# Minibinder mutations against 2,3-dihydroxybenzoate-AMP ligase

The target was the enterobactin pathway's 2,3-dihydroxybenzoate-AMP ligase from Enterobacteriaceae, possibly a single domain of it.

Target sequence: MIAFNRWPESFAARYREKGYWQDLSLTELITRHAASDAVAIIDGDVQYSYRQFNRLVDNLASSLQGMGLKRGETALVQLGNVAEFYITFFALLRIGVAPVNALFSHQRSELNAYATQIEPALLVADRQHALFADDSFLNGFIEQHPSVRVALLRGDSGEYDLAAAIAQPPRALSPTQRLPTR

Starting binder: SDEEESEQIREQVRQHLKKIKGLIAIFDFLYKESDSDEEKREAYELFSTVIGSMLIQLLLFILKNLNQ

In silico complex, binder last:
């Protein structure tokens, strides 16, 4: 029987050895396409251009840094095929936090095993998942895994509001310091 | 029933594959737009590591459900 809780050693070693999460060029590639109207993501009836996608990625990256996430840390992410999955993935890359993506089908045992293995600073999950419909699992998870300092849930409207973190624009320069846009 | 469980497993696989395809599409667009061979190399190594991890997780999920 193959254990679900094992992140392959070669991938863990590659993350640590390469240091990619600190010097990623992917976030700069997205930034260079901030003016592109090409479609990046389709979520149901909603389309996001690369310009819109870059703005949302930038917003979330800024929010996560403001919450204390640091380069070199990891995040445990359990989202379905929704726009927030892609926004979260690239926001984490932008700030040098390694995303570890759990299957949406994973349950209590798998999530606890991943958290033990990677000691994430951030959990991103979804209120539509049965484990997160109320706070009982989340409260136990945070207690059991003290590395977790931030939790964000898609579909939350309170303490863990992922949508609010995505909507919050980056901290702006003062009006006397703002540069004109093109 | 066994057919309902099998369909739930197939749907989970389909949804995970859609996420992988979506990441690849974004990466492919960004990769084609890069002018730097160094950026391309670094991005490819990181992206392939992440995608490889997601594929292994999918394989393990499938194997667990075949052994039930």
């Amino acid at each position: 029987m193959i254990a679900f809780n094992r992140w392959p050693e070669s991938f863990a070693a590659r993350y640590r050895e390469k240091g990619y999460w600190q010097d990623l060029s992917l976030t700069e590639l997205i930034t260079r396409h901030a003016a592109s109207d090409a479609v990046a993501i389709i979520d149901g009836d909603v389309q996001y251009s690369y310009r819109q996608f870059n703005r949302l990625v930038d917003n979330l990256a800024s929010s996560l840094q403001g919450m204390g996430l640091k380069r070199g840390e990891t995040a445990l992410v359990q989202l379905g095929n929704v726009a927030e999955f892609y926004i979260t993935f690239f926001a984490l890359l932008r700030i040098g936090v390694a995303p570890v993506n759990a299957l949406f089908s994973h349950q209590r045992s798998e999530l606890n095993a991943y958290a033990t293995q990677i000691e994430p600073a951030l959990l991103v999950a979804d209120r539509q998942h049965a484990l997160f419909a109320d706070d009982s699992f989340l409260n136990g998870f945070i207690e059991q895994h003290p590395s977790v300092r931030v939790a964000l849930l898609r579909g939350d409207s309170g303490e863990y509001d992922l949508a609010a973190a995505i909507a919050q624009p980056p901290r702006a320069l003062s009006p006397t310091q703002r540069l004109p846009t093109r | 029933s066994d057919e309902e469980e099998s369909e739930q497993i197939r749907e989970q696989v389909r949804q995970h594959l859609k996420k992988i395809k979506g990441l690849i599409a974004i990466f492919d667009f960004l990769y084609k737009e890069s002018d730097s061979d160094e950026e391309k190399r670094e991005a490819y190594e990181l992206f392939s590591t992440v995608i490889g991890s997601m594929l292994i997780q999918l394989l393990l999920f499938i194997l667990k459900n075949l052994n039930q």

All structures and binding changes described here came from computational predictions for each variant, not from measurements.

## Trial 1: Q12E

Predicted binding strength for the Q12E variant was higher than for the running best, here the starting binder. On the binder's first helix, Q12 had rested against target loop residue S105 and hydrogen-bonded to its backbone. E12 bonded to the serine side chain instead, plausibly because a carboxylate is a good acceptor for a hydroxyl. The binder also moved, gaining a hydrogen bond from its Q15 to target N81 and losing the salt bridge from its K64 to target E110. Q12E was carried forward.

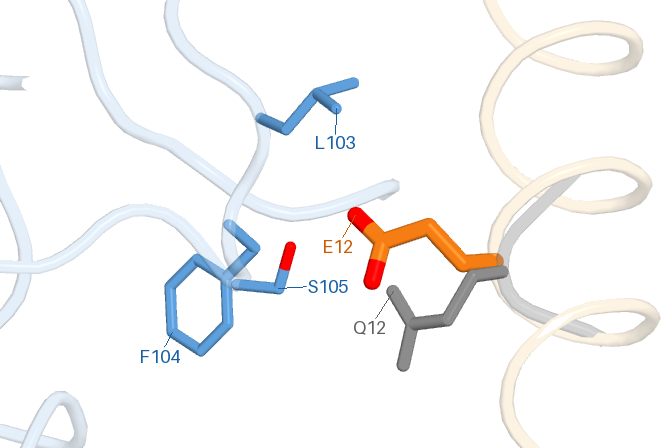
Q12E near target L103, F104 and S105, with the old binder laid onto the new pose, the old side chain gray, the new one orange and target residues blue. These views use one predicted model apiece and draw its polar contacts as dashes; the description keeps to bonds found in a majority of the models.

## Trial 2: Q15K

Relative to the running best, Q15K made the predicted interaction with the target weaker. On the first helix, Q15 had hydrogen-bonded to target N81, whereas K15 found no lasting partner and the binder settled differently. A neutral amide probably suited this loop better than a long, flexible cation. Q15 was retained.

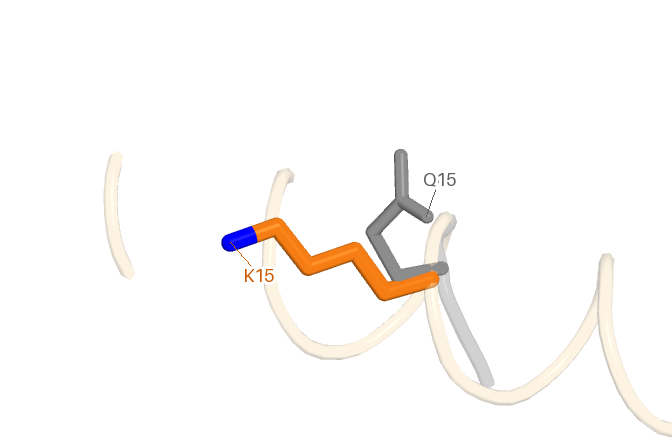
Q15K with the old binder laid onto the new pose and no target residue near enough to draw.

## Trial 3: T49R and F61W

With T49R and F61W on the second helix, the target was predicted to be engaged worse than by the running best. Position 49 had no consistent target contact as either residue, and W61 lay against target L103 as F61 had. The binder repositioned, losing the links from its Q15 to target N81 and its E42 to target R71. Neither mutation could be blamed individually, and both were dropped.

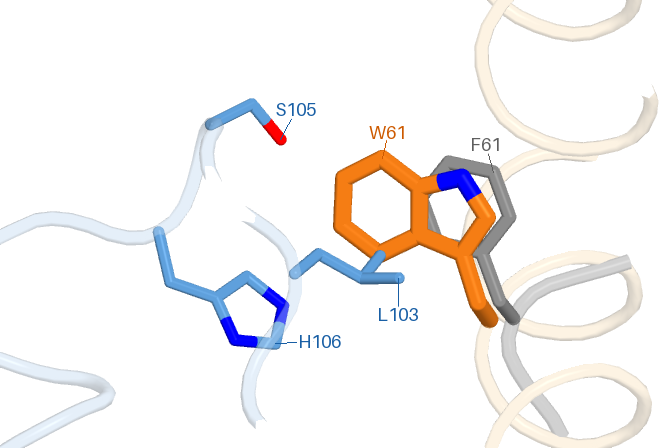
F61W near target L103, S105 and H106, with the old binder laid onto the new pose.

## Trial 4: E45L and I56N

E45L and I56N left predicted binding about flat against the running best. Neither second-helix position engaged the target consistently before or after, which may explain why such large changes in polarity mattered little, even though the binder moved. The running best was unchanged.

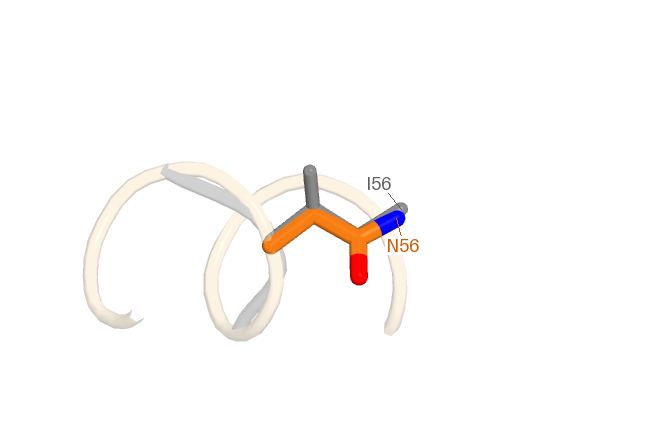
I56N with the old binder laid onto the new pose and no target residue within drawing range.

## Trial 5: A25K and I56T

The variant with A25K and I56T appeared in the model to bind more strongly than the running best. A25, on the first helix, had made no regular contact, and K25 only grazed target Y50. Position 56 remained unengaged. These contacts explained little, so the gain may have come from the accompanying repositioning, which brought binder E12, K19 and I26 against target S105, G80 and Y50, respectively. Both mutations were kept, with their separate contributions unknown.

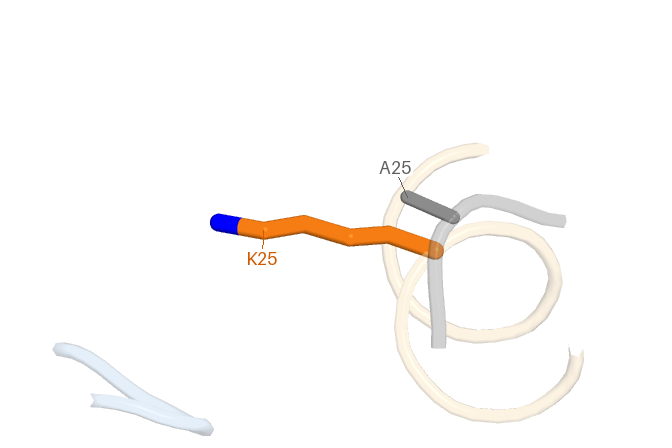
A25K with the old binder laid onto the new pose and no target residue close enough to show.

## Trial 6: Q15N and T49R

Compared with the running best, Q15N and T49R weakened the modelled interaction. Binder position 15 only brushed target N81 with either amide. T49, however, now lay against target Y15, and R49 gave up that contact as the binder moved. Binder Q57 also lost its packing with target Y114. A long, charged arginine may have fitted poorly beside the aromatic ring, though the pairing left that uncertain. Neither mutation was kept.

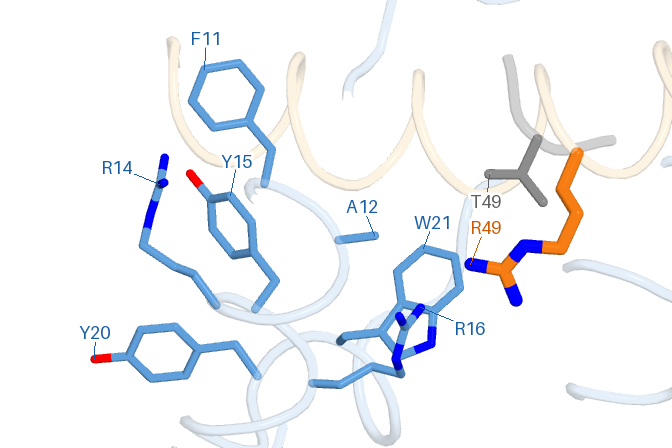
T49R among target F11, R14, Y15, Y20 and W21.

## Trial 7: T49R and F61W

With T49R and F61W placed on the updated binder, predicted engagement was far worse than for the running best. R49 traded target Y15 for Y20. W61 kept the phenylalanine's contact with target L103, reached S105 and H106, and hydrogen-bonded to S105. The added contacts did not explain the large drop. T49R had been present in each of the declines in trials 3, 6 and 7, making it a suspect, but it had not been tested alone. The pair was discarded.

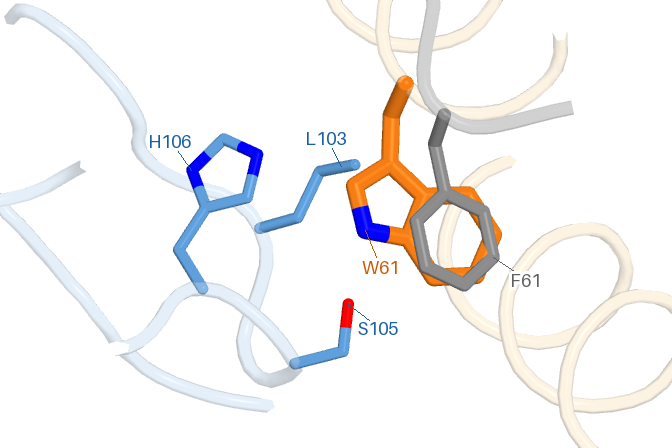
F61W beside target L103, S105 and H106.

## Trial 8: A43I and L46E

A43I and L46E, both on the second helix, sent predicted binding far down from the running best. I43 reached target L29, where alanine had made no stable contact. L46 had nestled against target Y20 and W21, whereas E46 lay against W21 and L26. Putting a carboxylate among these largely nonpolar side chains probably cost hydration without supplying a charged partner. Binder F47 also lost target F89. Neither mutation was carried forward from this trial.

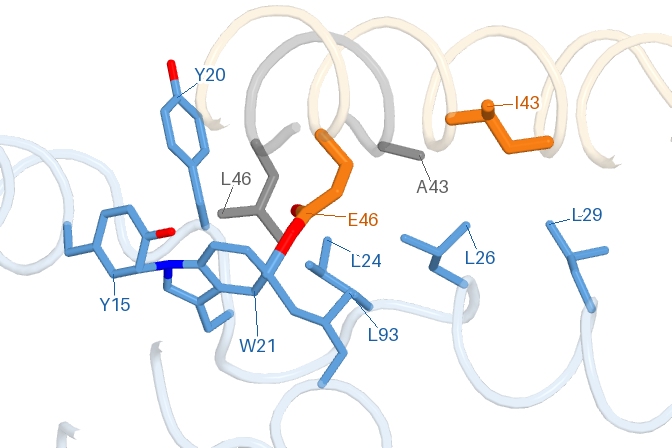
L46E and A43I near target Y15, Y20, W21, L26, L29 and L93.

## Trial 9: F29H and A43I

Modelled binding for the F29H and A43I variant was stronger than for the running best. On the binder's first helix, H29 preserved the phenylalanine's contact with target Y50 using a smaller, more polar ring. I43 again added a nonpolar contact with target L29 that alanine had lacked, and binder E39 gained a salt bridge to target R32. Neither mutation was isolated, but the result pointed toward L46E as the likelier problem in trial 8. Both were kept.

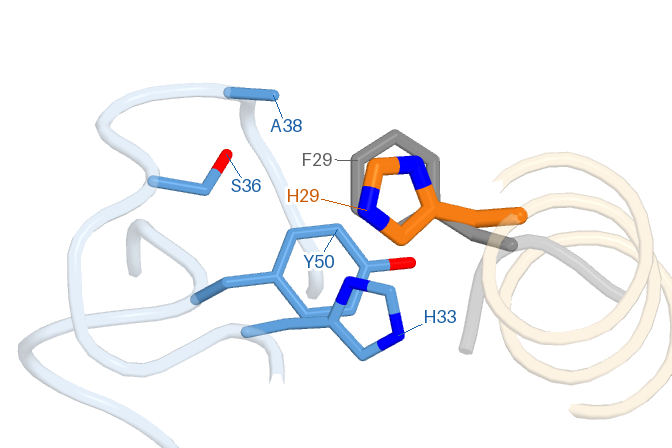
F29H near target H33, S36, A38 and Y50.

## Trial 10: Q57E

Q57E made the computed interaction weaker than that of the running best. On the second helix, Q57 had sat against target W7 and L103 and hydrogen-bonded to Y114 and the N101 backbone. E57 kept the packing and the Y114 bond but exchanged N101 for H106. Glutamine can donate a hydrogen bond to a backbone carbonyl and charged glutamate cannot, a likely reason for the decline. Q57 stayed.

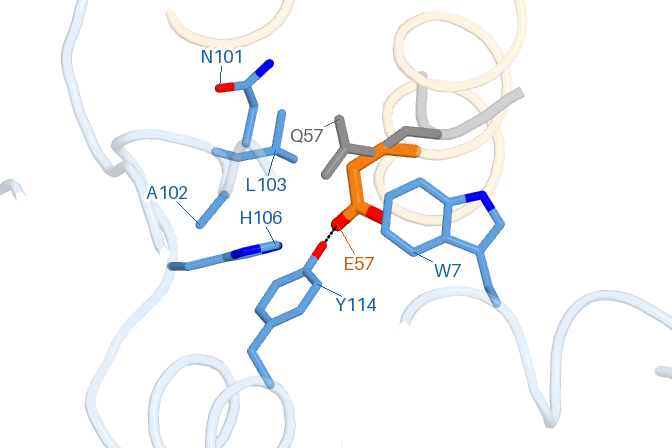
Q57E among target W7, N101, A102, L103, H106 and Y114.

## Trial 11: I43T and S53D

With I43T and S53D, the binder was expected to engage the target less well than the running best. The smaller T43 lost isoleucine's contact with target L29. S53, further along the second helix, had fitted against target W7 and F11, with a hydrogen bond from its backbone to W7. D53 merely skimmed target V100, and the binder was displaced. Lost nonpolar contact and a charge beside aromatic rings could each have contributed. Both mutations were dropped.

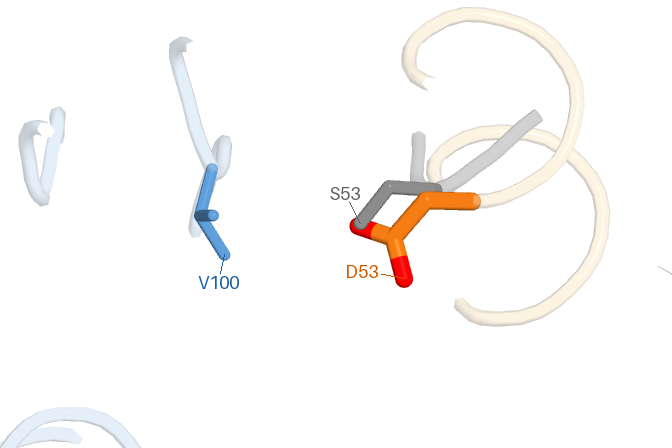
S53D near target V100, with the old binder laid onto the new pose.

## Trial 12: E33Q and K64P

E33Q and K64P brought predicted binding down against the running best. Binder Q33 kept the glutamate's contact with target H33 and added hydrogen bonds to it. Near the end of the second helix, K64 had lightly touched target E110, while P64 had no persistent contact. Proline removed a complementary charge and may have disturbed the helix, possibly outweighing the new bonds. Neither mutation was retained.

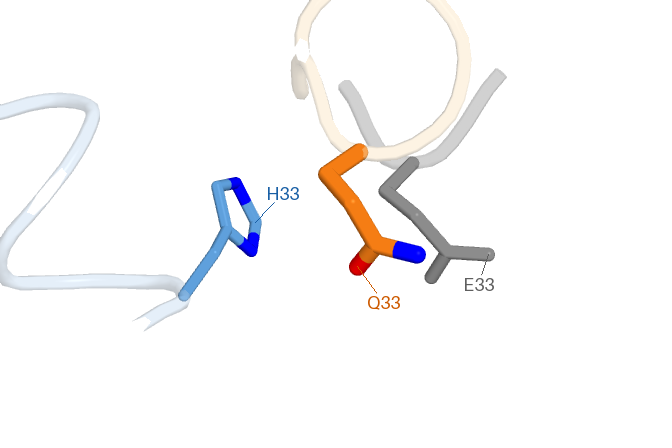
Binder mutation E33Q beside target H33.

## Trial 13: K19R and L30F

Predicted affinity for the K19R and L30F variant was lower than for the running best. On the first helix, K19 had hydrogen-bonded to the backbone of target L79 and run along G80, N81 and F85, but R19 kept only N81 and F85. Binder L30 had met target L29, I30, H33 and F90, and F30 lost L29. Each replacement conserved the general chemistry, so the bulkier shapes may have been the problem. The running best stood.

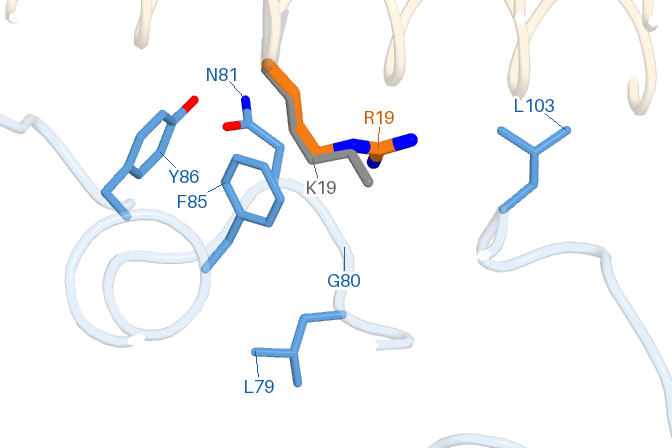
K19R near target L79, G80, N81, F85, Y86 and L103.

## Trial 14: V50I and S53I

Relative to the running best, V50I and S53I loosened the predicted interaction. Binder I50 kept valine's contact with target F89 and added Y15. I53 touched target F11 and Y15 but lost serine's packing and backbone hydrogen bond with W7. Binder L46 and Q57 also lost target L93 and L103, respectively. Together with trial 11, this suggested that position 53 preferred a small side chain, although both tests included another mutation. The pair was not kept.

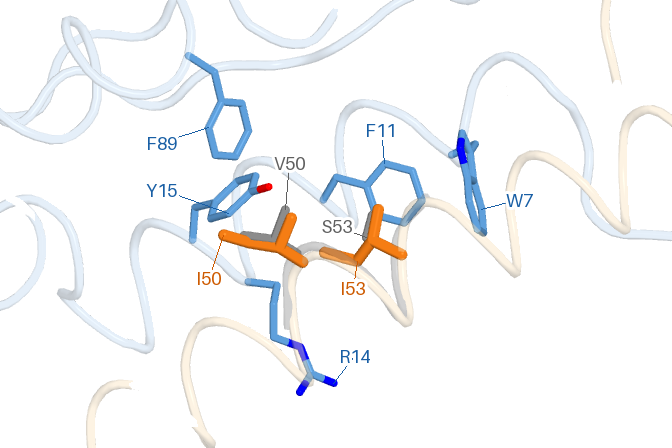
S53I and V50I near target W7, F11, R14, Y15 and F89.

## Trial 15: K18G

With K18G in place, the target was engaged better in the model than by the running best. On the first helix, K18 had leaned on target N81. G18 instead hydrogen-bonded through its backbone to target Y86, and binder Q15 gained a bond to the N81 backbone, while binder S53 lost its bond to target W7. Glycine usually destabilizes helices, but removing the side chain may have allowed a closer approach here. K18G was carried forward.

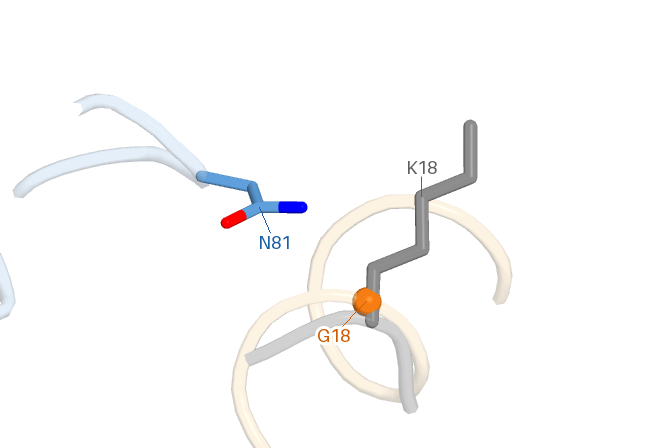
K18G beside target N81.

## Trial 16: Q15N

Q15N left computed binding roughly level with the running best. N15 preserved glutamine's hydrogen bond to the target N81 backbone and added contact with G80 and N81. Either amide apparently served, which also strengthened the suspicion of T49R in trial 6. Q15 was retained.

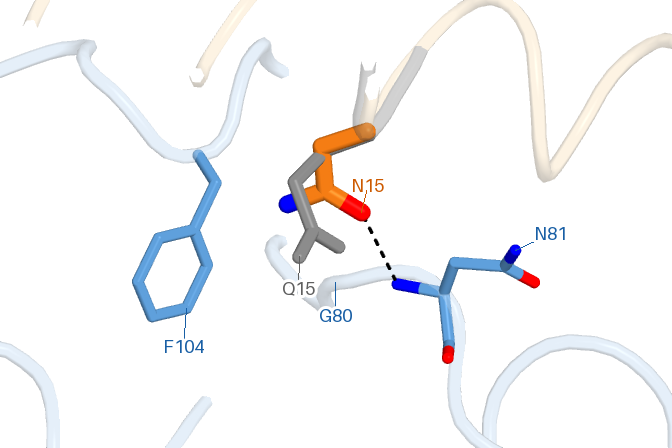
Q15N near target G80, N81 and F104.

## The final design

The best design came from trial 15 and carried Q12E, K18G, A25K, F29H, A43I and I56T. It was predicted to bind far better than the starting binder, with a confidently modelled interface. In this complex, binder K25 hydrogen-bonded to the target V39 backbone, and binder T56 rested against target F4 and W7.

Final sequence: SDEEESEQIREEVRQHLGKIKGLIKIFDHLYKESDSDEEKREIYELFSTVIGSMLTQLLLFILKNLNQ

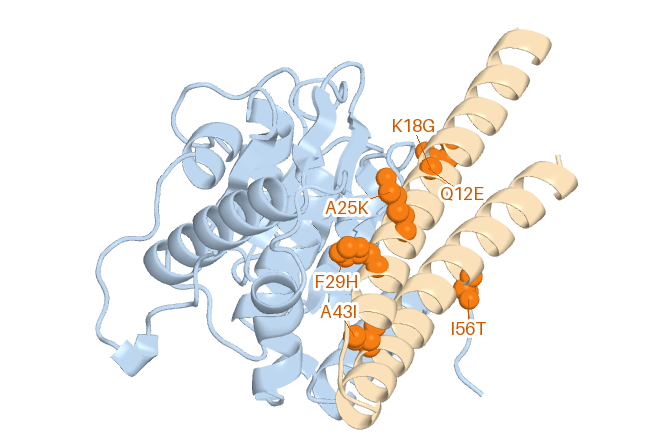
The whole final complex, with the target pale blue, the binder pale orange and side chains that differ from the start as orange spheres.

## What the target wanted from a binder

The predictions favored a nonpolar center spanning both binder helices. Binder L23, I26, F27 and V50 covered the aromatic patch of target F53, F85, Y86, F89 and F90. Binder L30 and I43 met target L29, binder L46 met target Y20 and L93, and binder L60 and F61 met target F4 and L103, respectively. Several of these positions were never varied, so their role was inferred from contacts alone.

Around that center, the predictions favored specific polar groups on the binder: glutamate at 12 for target S105, an amide at 15 for target N81, lysine at 19 for the target L79 backbone, and glutamine at 57 for target N101 and Y114. Glycine was preferred to lysine at 18, and small residues seemed to suit 49 and 53. Binder E39 and K64 supplied complementary charges for target R32 and E110.

The clearest changes to avoid were Q15K and Q57E, each predicted to weaken binding on its own. Paired mutations also cautioned against acidic residues at 46 and 53, arginine at 49, proline at 64, and extra bulk at 19, 30, 50, 53 and 61. Added contacts did not reliably improve predicted binding, and the fit of the whole binder appeared to matter more.